Target, the tRNA methyltransferase domain MnmD from Bacteria: MWRVLETGFGFGLNFLTTWAAWRADPARPRLLHFVSCEAFPVSADDLMRSLQGHGELEPLARALHAQYWGLLPGVHRLAFEGGQVLLTLYIGDAQAMLRLQQPVADAVYLDGFSPQANPELWDVHTLKAVARCCRRGTRLATW
Starting binder, a 64-residue minibinder: MSKKQKKLEEKLSKILGKKVKIVGVISKDSKVEVKPSFSFEKLFKKLLEKIKKENKDIFEIEID

Predicted complex (target, then binder):
């Protein structure tokens, strides 16, 4: 199972690209579980607008859009591919939600923690919450 | 491994409270300095396609 954690959902591009990579991999695990946080979800219209020009992702974006509603504070689970792809959205403060839920992650997208930026700009509290979701061998990506 | 990469490891380890190591660097202009794990390679290729024209590298970091 690919258990992926992200600390800011945004327009869902990392989710859609991860889903596309899962679909394209003949050695894929049976399940993909993508967990992301978002305090201020974008509108469904803005989500679709942001993905114009990403033609290979368009069918996946439409499937996401069909379930992208009613995102009040709390935990939301969106299922795709007959339950083989699960998106879990924590609508709320990332640090608070991660401390409460503590999902186990195999992989982490560390958006907003650029190695080239001054580390004093990093949200240390969110990073500490992410650490609690990590195990020996967890992989993180930063850019 | 460069001085900058060592500083990144040290800062992340301090904040995370766990030992970390850089296990891969994916560059748009150069070969990978440390080979990424197979399980992440496809995700990083897609991430590079997403982050065009930012002139950034992608660092893969492992919890030790």
């Amino acid at each position: 199972m690919w258990r992926v954690l992200e600390t800011g959902f945004g327009f869902g591009l990392n989710f859609l690209t991860t889903w596309a990579a899962w679909r394209a991999d003949p050695a894929r695990p049976r399940l993909l579980h993508f967990v992301s946080c978002e305090a201020f979800p974008v509108s469904a219209d803005d989500l679709m607008r942001s993905l114009q020009g990403h033609g290979e992702l368009e069918p996946l974006a439409r499937a996401l859009h069909a379930q992208y509603w009613g995102l009040l504070p709390g935990v939301h689970r969106l299922a795709f591919e007959g339950g083989q792809v699960l998106l879990t959205l924590y609508i709320g403060d990332a640090q608070a939600m991660l401390r409460l839920q503590q999902p186990v992650a195999d992989a982490v997208y560390l958006d907003g923690f650029s190695p080239q930026a001054n580390p004093e700009l990093w949200d240390v509290h969110t990073l500490k919450a992410v650490a609690r979701c990590c195990r020996r061998g967890t992989r993180l990506a930063t850019w | 491994m460069s001085k900058k990469q060592k500083k990144l490891e040290e800062k992340l380890s301090k904040i995370l409270g766990k030992k970390v190591k850089i296990v891969g660097v994916i560059s748009k202009d150069s070969k990978v300095e440390v080979k990424p794990s197979f399980s992440f390679e496809k995700l990083f290729k897609k991430l590079l396609e997403k982050i065009k024209k930012e002139n950034k590298d992608i660092f893969e970091i492992e919890i030790d």

The target's site has three parts. One is an exposed strand running from Gly137 to Thr142, with Arg139 on it. The second is a greasy patch built from Pro115, Trp122, Val124, Leu127 and Ala131. The third lies around Trp2, Thr17, Thr18, Ala107 and Tyr109, edged by two acids, Asp25 and Glu56.

The starting binder meets each part with a different element. Its first helix lays Leu8, Leu12, Ile15 and Leu16 over the greasy patch. Its second helix places Leu43, Phe44 and Leu47 in the third region and points Lys42 at Asp25 and Lys46 at Glu56. Its last strand, residues 59 to 63, pairs with the target's strand through backbone hydrogen bonds, while Glu60 and Glu62 form salt bridges with Arg139.

Nothing here was measured in a laboratory: the structures are computed, and each effect was judged from how a structure prediction model scored the interface.

## Step 1: D64Q

Asp64 is the binder's last residue, in a loop after the pairing strand, and it only grazed the target's Arg136. The substitution to glutamine removed its negative charge. It is predicted to improve binding, and it became the running best. The contacts do not explain why: Gln64 grazes Arg136 just as lightly, and elsewhere Lys42 lost its salt bridge with target Asp25 and Leu47 its packing on Tyr109.

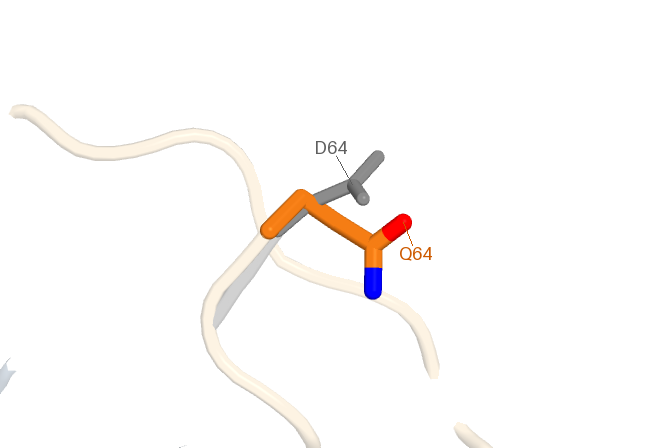
Close-up of D64Q, with the old side chain in gray and the new one in orange; no target residue, which would be blue, is close enough to be drawn. Throughout, dashed lines are the polar contacts of just the one model drawn; the description keeps to bonds found in a majority of the models.

## Step 2: L43M and I63V

Leu43, on the second helix, touched the target's Thr17 and Tyr109. Ile63, near the end of the pairing strand, packed against Cys134, Arg135, Thr138 and Leu140, and its backbone bonded to Gly137 and Thr138. With both substitutions, predicted binding was essentially unchanged, so the running best stayed. Met43 touched Thr18 and Tyr109, while Val63 gave up only Leu140 and kept its backbone bonds. Both swaps exchange one greasy side chain for another, which probably accounts for the small effect.

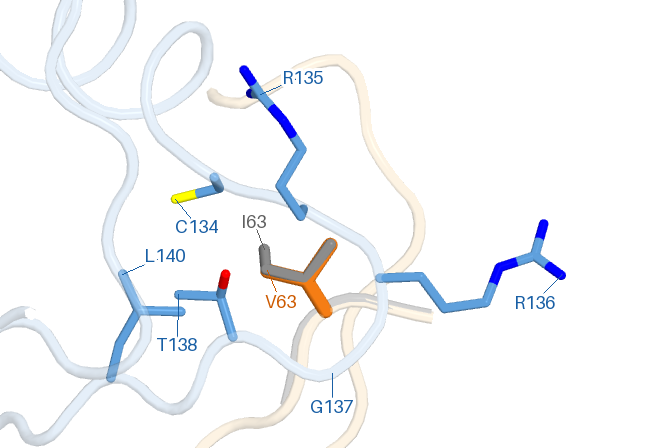
Close-up of I63V beside target residues Cys134, Arg135, Arg136, Gly137, Thr138 and Leu140.

## Step 3: L16Y

Leu16, on the first helix, sat against the target's Leu127 and Ala131. Replacing it with tyrosine is predicted to impair binding, and the running best was kept. Tyr16 held on to Ala131 but exchanged Leu127 for Leu140. Nearby, Ile15 lost Val124 and Lys18 lost Ala131, although Lys42 recovered its salt bridge with Asp25. A bulky ring with a polar hydroxyl is likely a poorer match for this aliphatic spot.

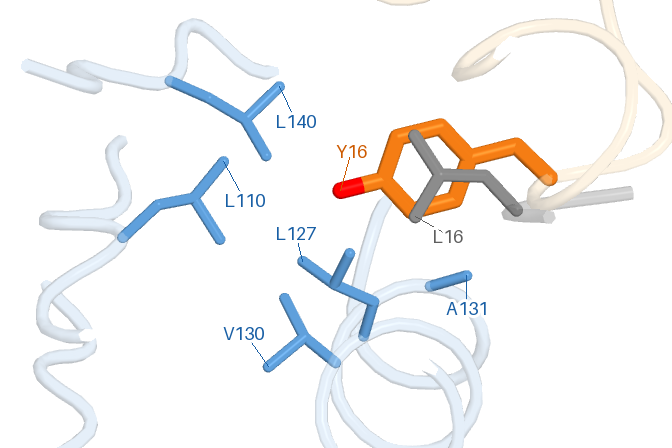
Close-up of L16Y, with target residues Leu110, Leu127, Val130, Ala131 and Leu140.

## Step 4: N55V and I63V

Asn55, in the loop after the second helix, hardly reached the target's Gln116. Ile63 was again exchanged for valine, from the same strand contacts as before. The pair left predicted binding about level, and the running best did not change. Val55 now packed on Trp143, Leu47 regained Tyr109, and Val63 again lost only Leu140. The added greasy contact at the loop apparently counted for little.

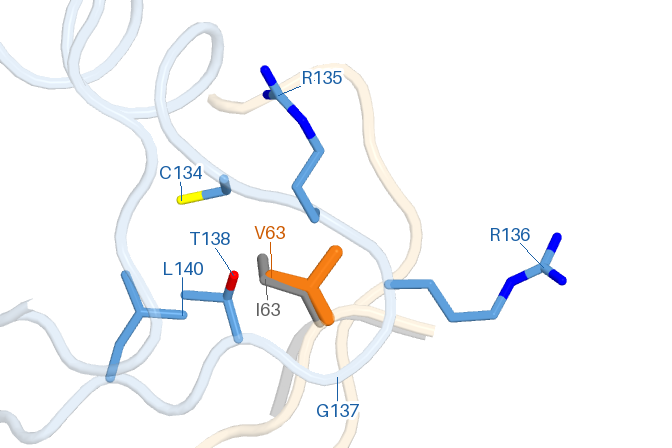
Close-up of I63V, showing target residues Cys134, Arg135, Arg136, Gly137, Thr138 and Leu140.

## Step 5: I58V

Ile58 opens the binder's last strand and came only loosely near the target's Thr142 and Trp143. Shortening it to valine made no real difference to predicted binding, and the running best stood. Val58 sits just as loosely by the same two residues. Trimming a little bulk where there is hardly any contact would be expected to matter little.

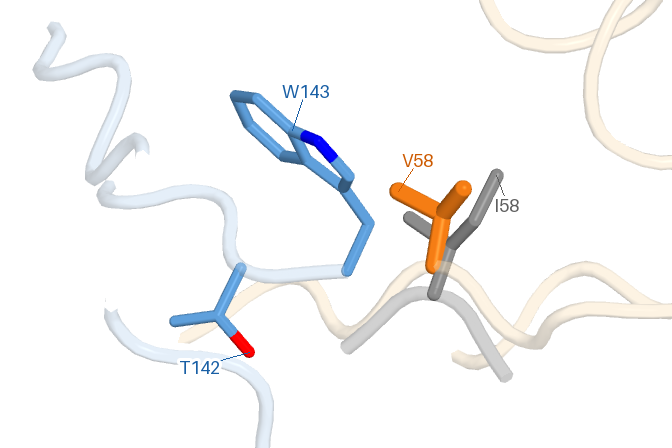
Close-up of I58V near target residues Thr142 and Trp143.

## Step 6: K11E and F38L

Lys11, on the first helix, lay at the margin of the target's Pro119. Phe38, at the start of the second helix, packed on Trp2, Val4, Asp106 and Ala107. Together the two substitutions are predicted to improve binding, and the design carrying both became the running best. Glu11 packed on Trp122, whereas Leu38 made no steady contact, and Phe40 also lost Ala107 and Arg139. The return of the salt bridge between Lys42 and target Asp25 may have helped, but neither substitution can be credited alone.

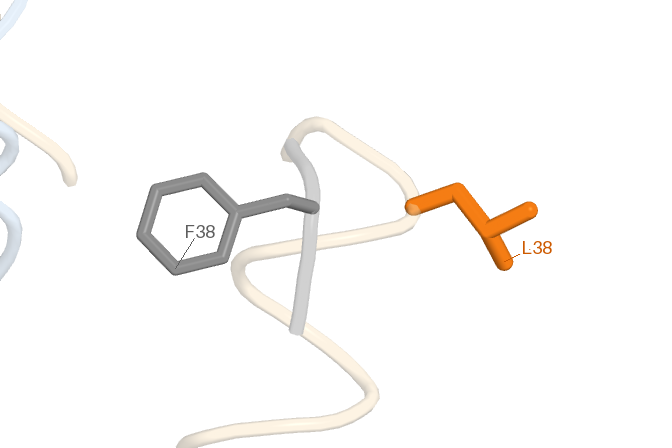
Close-up of F38L, the old binder laid onto the new pose; no target residue is close enough to be drawn.

## Step 7: K42N and K56L

Lys42 on the second helix held its salt bridge with the target's Asp25, while Lys56, in the following loop, merely skirted Trp143. Changing them to asparagine and leucine is expected to hurt binding, so the running best stayed in place. Asn42 was left only near Asp25, and Leu56 gained nothing on Trp143. Losing a positive charge opposite an acid is the likelier cause, though the pair was not separated.

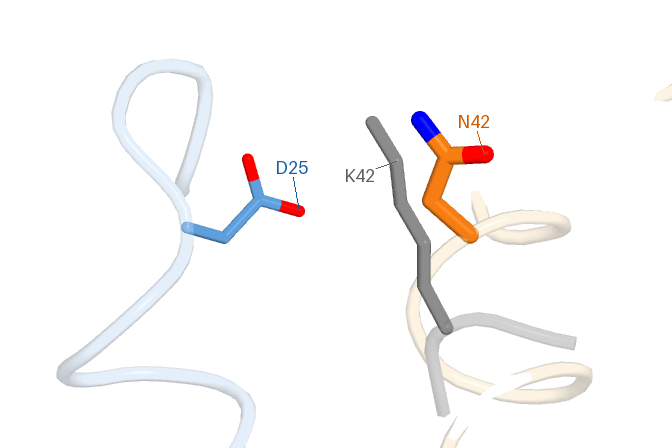
Close-up of K42N beside target residue Asp25.

## Step 8: I51L and I63V

Ile51, toward the end of the second helix, packed on the target's Trp143. Ile63 had the strand contacts described earlier. With leucine at 51 and valine at 63, predicted binding is stronger, and this design became the running best. Leu51 still packed on Trp143, and Val63 once more gave up Leu140 alone. Around them, Leu12 moved from Phe113 to Trp122 and Leu43 gained Thr18, while Val23 lost Arg139. These small shifts do not clearly explain the gain. I63V had made no difference in two earlier pairs, but I51L was never tried alone.

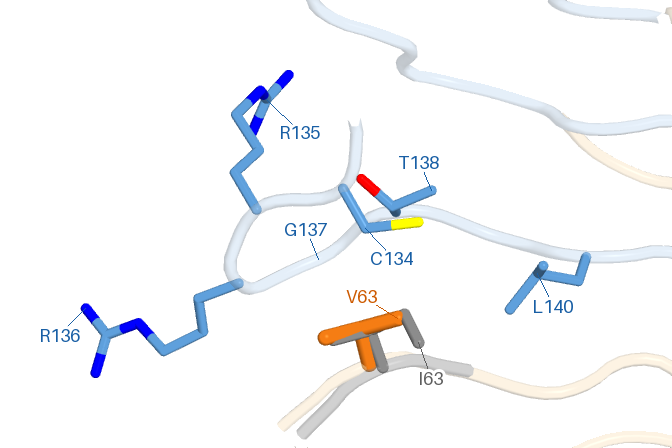
Close-up of I63V in this pair, with target residues Cys134, Arg135, Arg136, Gly137, Thr138 and Leu140.

## Step 9: K46V

Lys46, on the second helix, packed on the target's Thr17 and made a salt bridge with Glu56. Valine in its place is predicted to impair binding badly, and the running best was retained. Val46 still touched Thr17, but the salt bridge was gone. Asp57 also lost its hydrogen bond to Gln116, and Phe44 its contact with Ala107. An uncharged side chain cannot answer Glu56, which probably explains much of the loss.

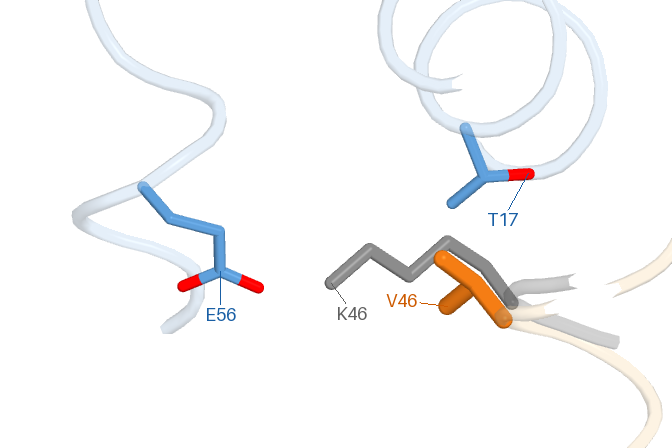
Close-up of K46V, with target residues Thr17 and Glu56.

## Step 10: L12P and F44M

Leu12, within the first helix, packed on the target's Trp122. Phe44, on the second, packed on Ala107, Tyr109 and Ala141. Putting proline and methionine there is predicted to weaken binding greatly, so the running best remained. Pro12 actually touched more of the target, namely Phe113, Pro115 and Trp122, while Met44 lost Ala107. Leu8 slid from Trp122 to Gln116, and Leu16 from Leu127 to Phe113. Proline is a poor fit inside a helix and may have disturbed this one, but the share due to F44M is unknown.

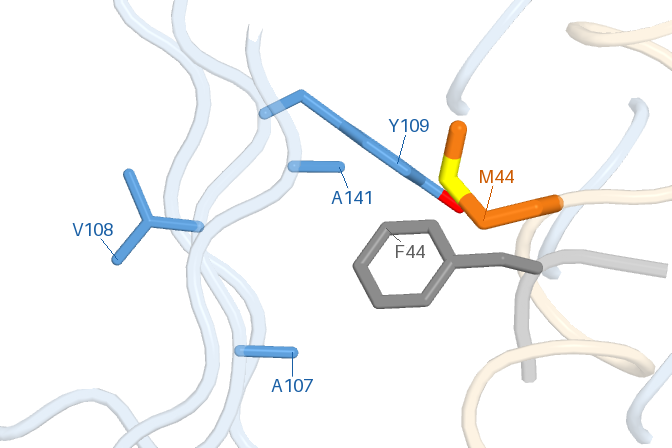
Close-up of F44M, with target residues Ala107, Val108, Tyr109 and Ala141.

## Step 11: L16Q and L43M

Leu16 was still packed on the target's Leu127 and Ala131, and Leu43 by now reached Trp2, Val4, Thr18 and Ala107. With glutamine at 16 and methionine at 43, predicted binding is far weaker, and the running best was untouched. The model could not place either new side chain reliably. A polar glutamine suits the aliphatic surface at Leu127 poorly, which is a plausible reason, though the two effects cannot be told apart.

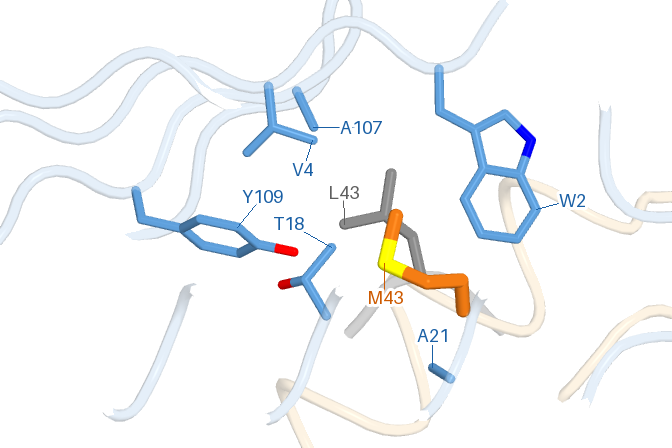
Close-up of L43M, showing target residues Trp2, Val4, Thr18, Ala21, Ala107 and Tyr109.

## Step 12: D57E

Asp57, in the loop before the last strand, hydrogen-bonded to the target's Gln116. Lengthening it to glutamate is predicted to impair binding severely, and the running best held. Glu57 came only loosely near Gln116, Thr142 and Trp143, and the hydrogen bond was lost. Since the charge is the same, the extra length is the likely culprit.

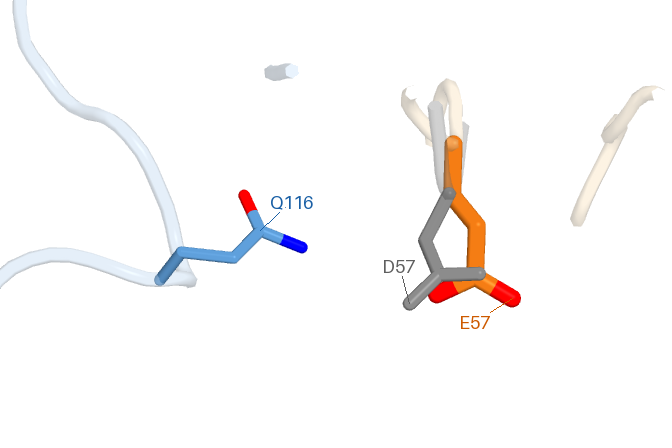
Close-up of D57E beside target residue Gln116.

## Step 13: F59A and E62N

Phe59, on the pairing strand, packed on the target's Pro115 while its backbone bonded to Thr142. Glu62, on the same strand, packed on Gly137 and Arg139 and formed a salt bridge with Arg139. Changing them to alanine and asparagine is expected to hurt binding greatly, leaving the running best as it was. Ala59 kept both kinds of contact with a much smaller side chain, but Asn62 lost the salt bridge. Lys4 gained a hydrogen bond to the backbone of Gln116, evidently without making up the difference. Lost bulk and lost charge are both plausible causes.

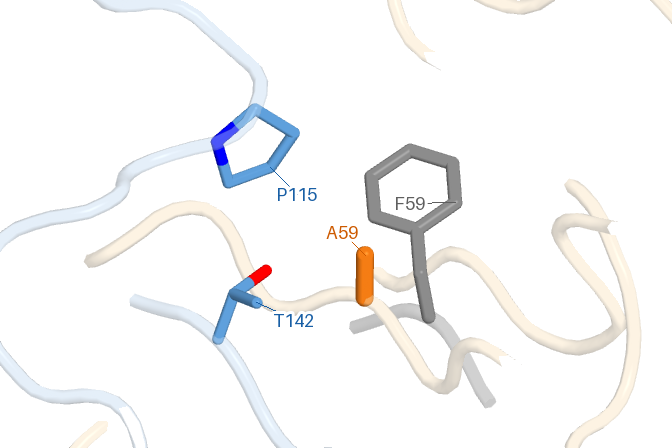
Close-up of F59A, with target residues Pro115 and Thr142.

## Step 14: L43M and K46E

Here Leu43, on Trp2, Val4, Thr18 and Ala107 of the target, became methionine, and Lys46, paired with Glu56, became glutamate. Predicted binding is weaker, and the running best carried on. Met43 kept only Trp2 and Ala107. Glu46 stayed on Thr17 but now faced Glu56 with a like charge, a likely source of harm. Even so, the loss was smaller than with K46V, which charge alone does not explain.

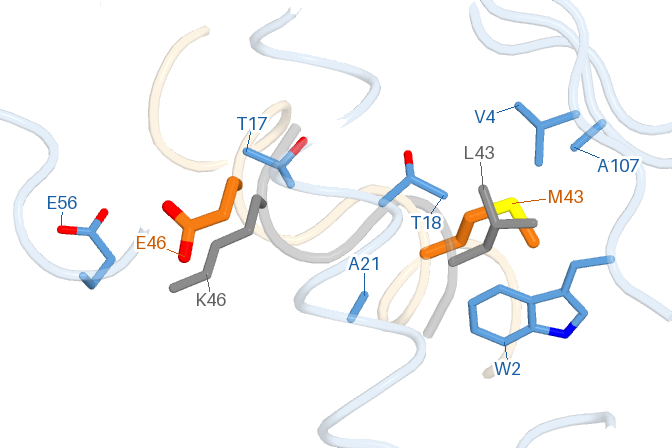
Close-up of L43M and K46E, with target residues Trp2, Val4, Thr17, Thr18, Ala21, Glu56 and Ala107.

## Step 15: L16M and K42R

Leu16 packed on the target's Leu127 and Ala131, and Lys42 held its salt bridge with Asp25. The substitutions to methionine and arginine are together predicted to improve binding, and they were carried into a new running best. Met16 kept both of its neighbors. Arg42 kept the salt bridge and added packing on Ala27 and a hydrogen bond to that residue's backbone. Those added contacts may account for the gain, although L16M was not tested separately.

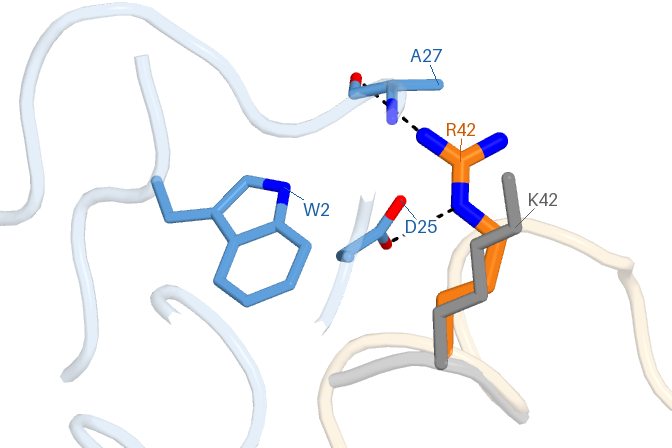
Close-up of K42R, with target residues Trp2, Asp25 and Ala27.

## Step 16: L43M and N55H

Leu43 now packed on the target's Trp2, Val4 and Ala107, while Asn55 in the loop had no steady contact. Methionine and histidine in their places are predicted to weaken binding greatly, and the running best stayed. Met43 kept Trp2, picked up Thr18 and lost Val4 and Ala107. His55 packed on Trp143, and Phe59 let go of Thr142. The contacts do not account for so large a drop.

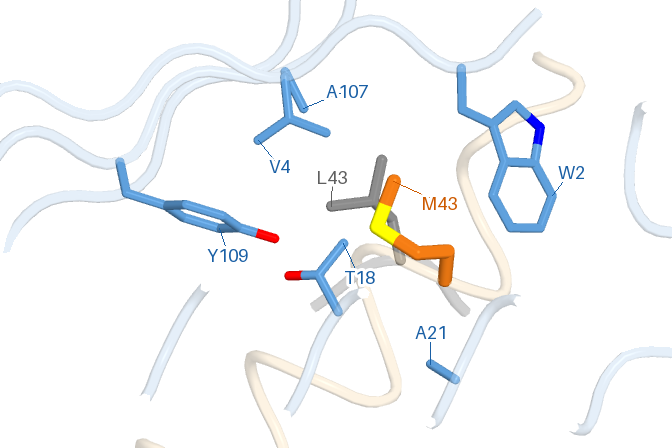
Close-up of L43M, with target residues Trp2, Val4, Thr18, Ala21, Ala107 and Tyr109.

## Step 17: K7R and I61S

Lys7, on the first helix, had no steady contact with the target. Ile61, in the middle of the pairing strand, packed on Leu140 and Thr142 and bonded to Leu140 through its backbone. Arginine at 7 and serine at 61 are predicted to impair binding severely, so the running best was not replaced. The whole pose shifted, and neither Arg7 nor Ser61 touched the target steadily. Serine is small and polar where a greasy side chain had packed, which probably matters most.

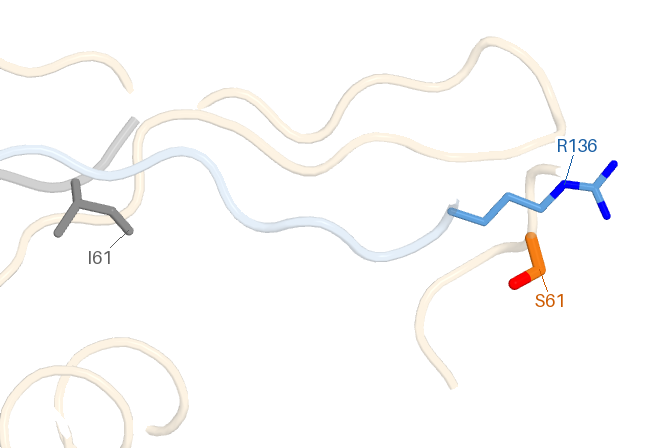
Close-up of I61S, the old binder laid onto the new pose, with target residue Arg136.

## The overall best

The best design is the one from step 15. It differs from the start by K11E, L16M, F38L, K42R, I51L, I63V and D64Q, and its predicted binding is far stronger. The model is confident of its interface.

Final binder: MSKKQKKLEEELSKIMGKKVKIVGVISKDSKVEVKPSLSFERLFKKLLEKLKKENKDIFEIEVQ

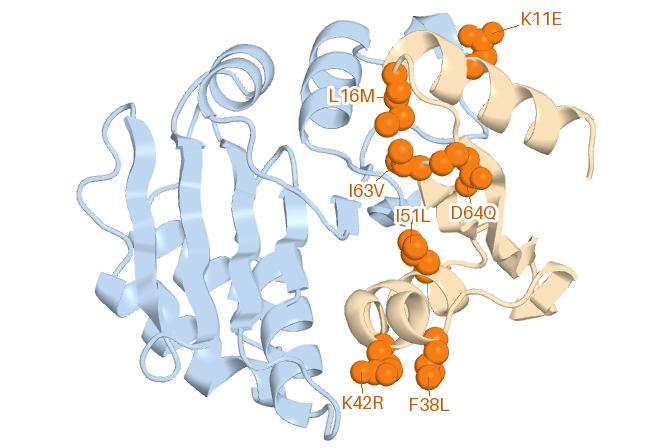
The whole final complex, target in pale blue and binder in pale orange, with the side chains that differ from the start as orange spheres.

## What this target wants from a binder

The predictions favor a greasy first helix over Trp122, Leu127 and Ala131. Leucine or methionine suits position 16; tyrosine did worse, and glutamine did much worse in a pair. Leucine at 12 is the safer choice, since proline came with a large loss.

On the second helix, the acids call for positive charge. Position 46 wants lysine facing Glu56, as both replacements did worse. Position 42 wants lysine or arginine facing Asp25. Leucine at 43 looks preferable to methionine, which was neutral in one pair and accompanied losses in three others, though it was never tried alone. Phenylalanine at 44 is sensible but not separately proven.

Asp57 should keep its length, because even glutamate cost a great deal. Along the strand, position 63 accepts isoleucine or valine, and 61 appears to need a greasy residue. Phe59 and Glu62 are best kept, although they were changed only together. Glu60 also pairs with Arg139 but was never varied.

What to avoid is removing or reversing charge opposite the acids, putting polar groups on the greasy patch, and judging a substitution by contact count alone. Several gains and losses here had no clear explanation in the contacts.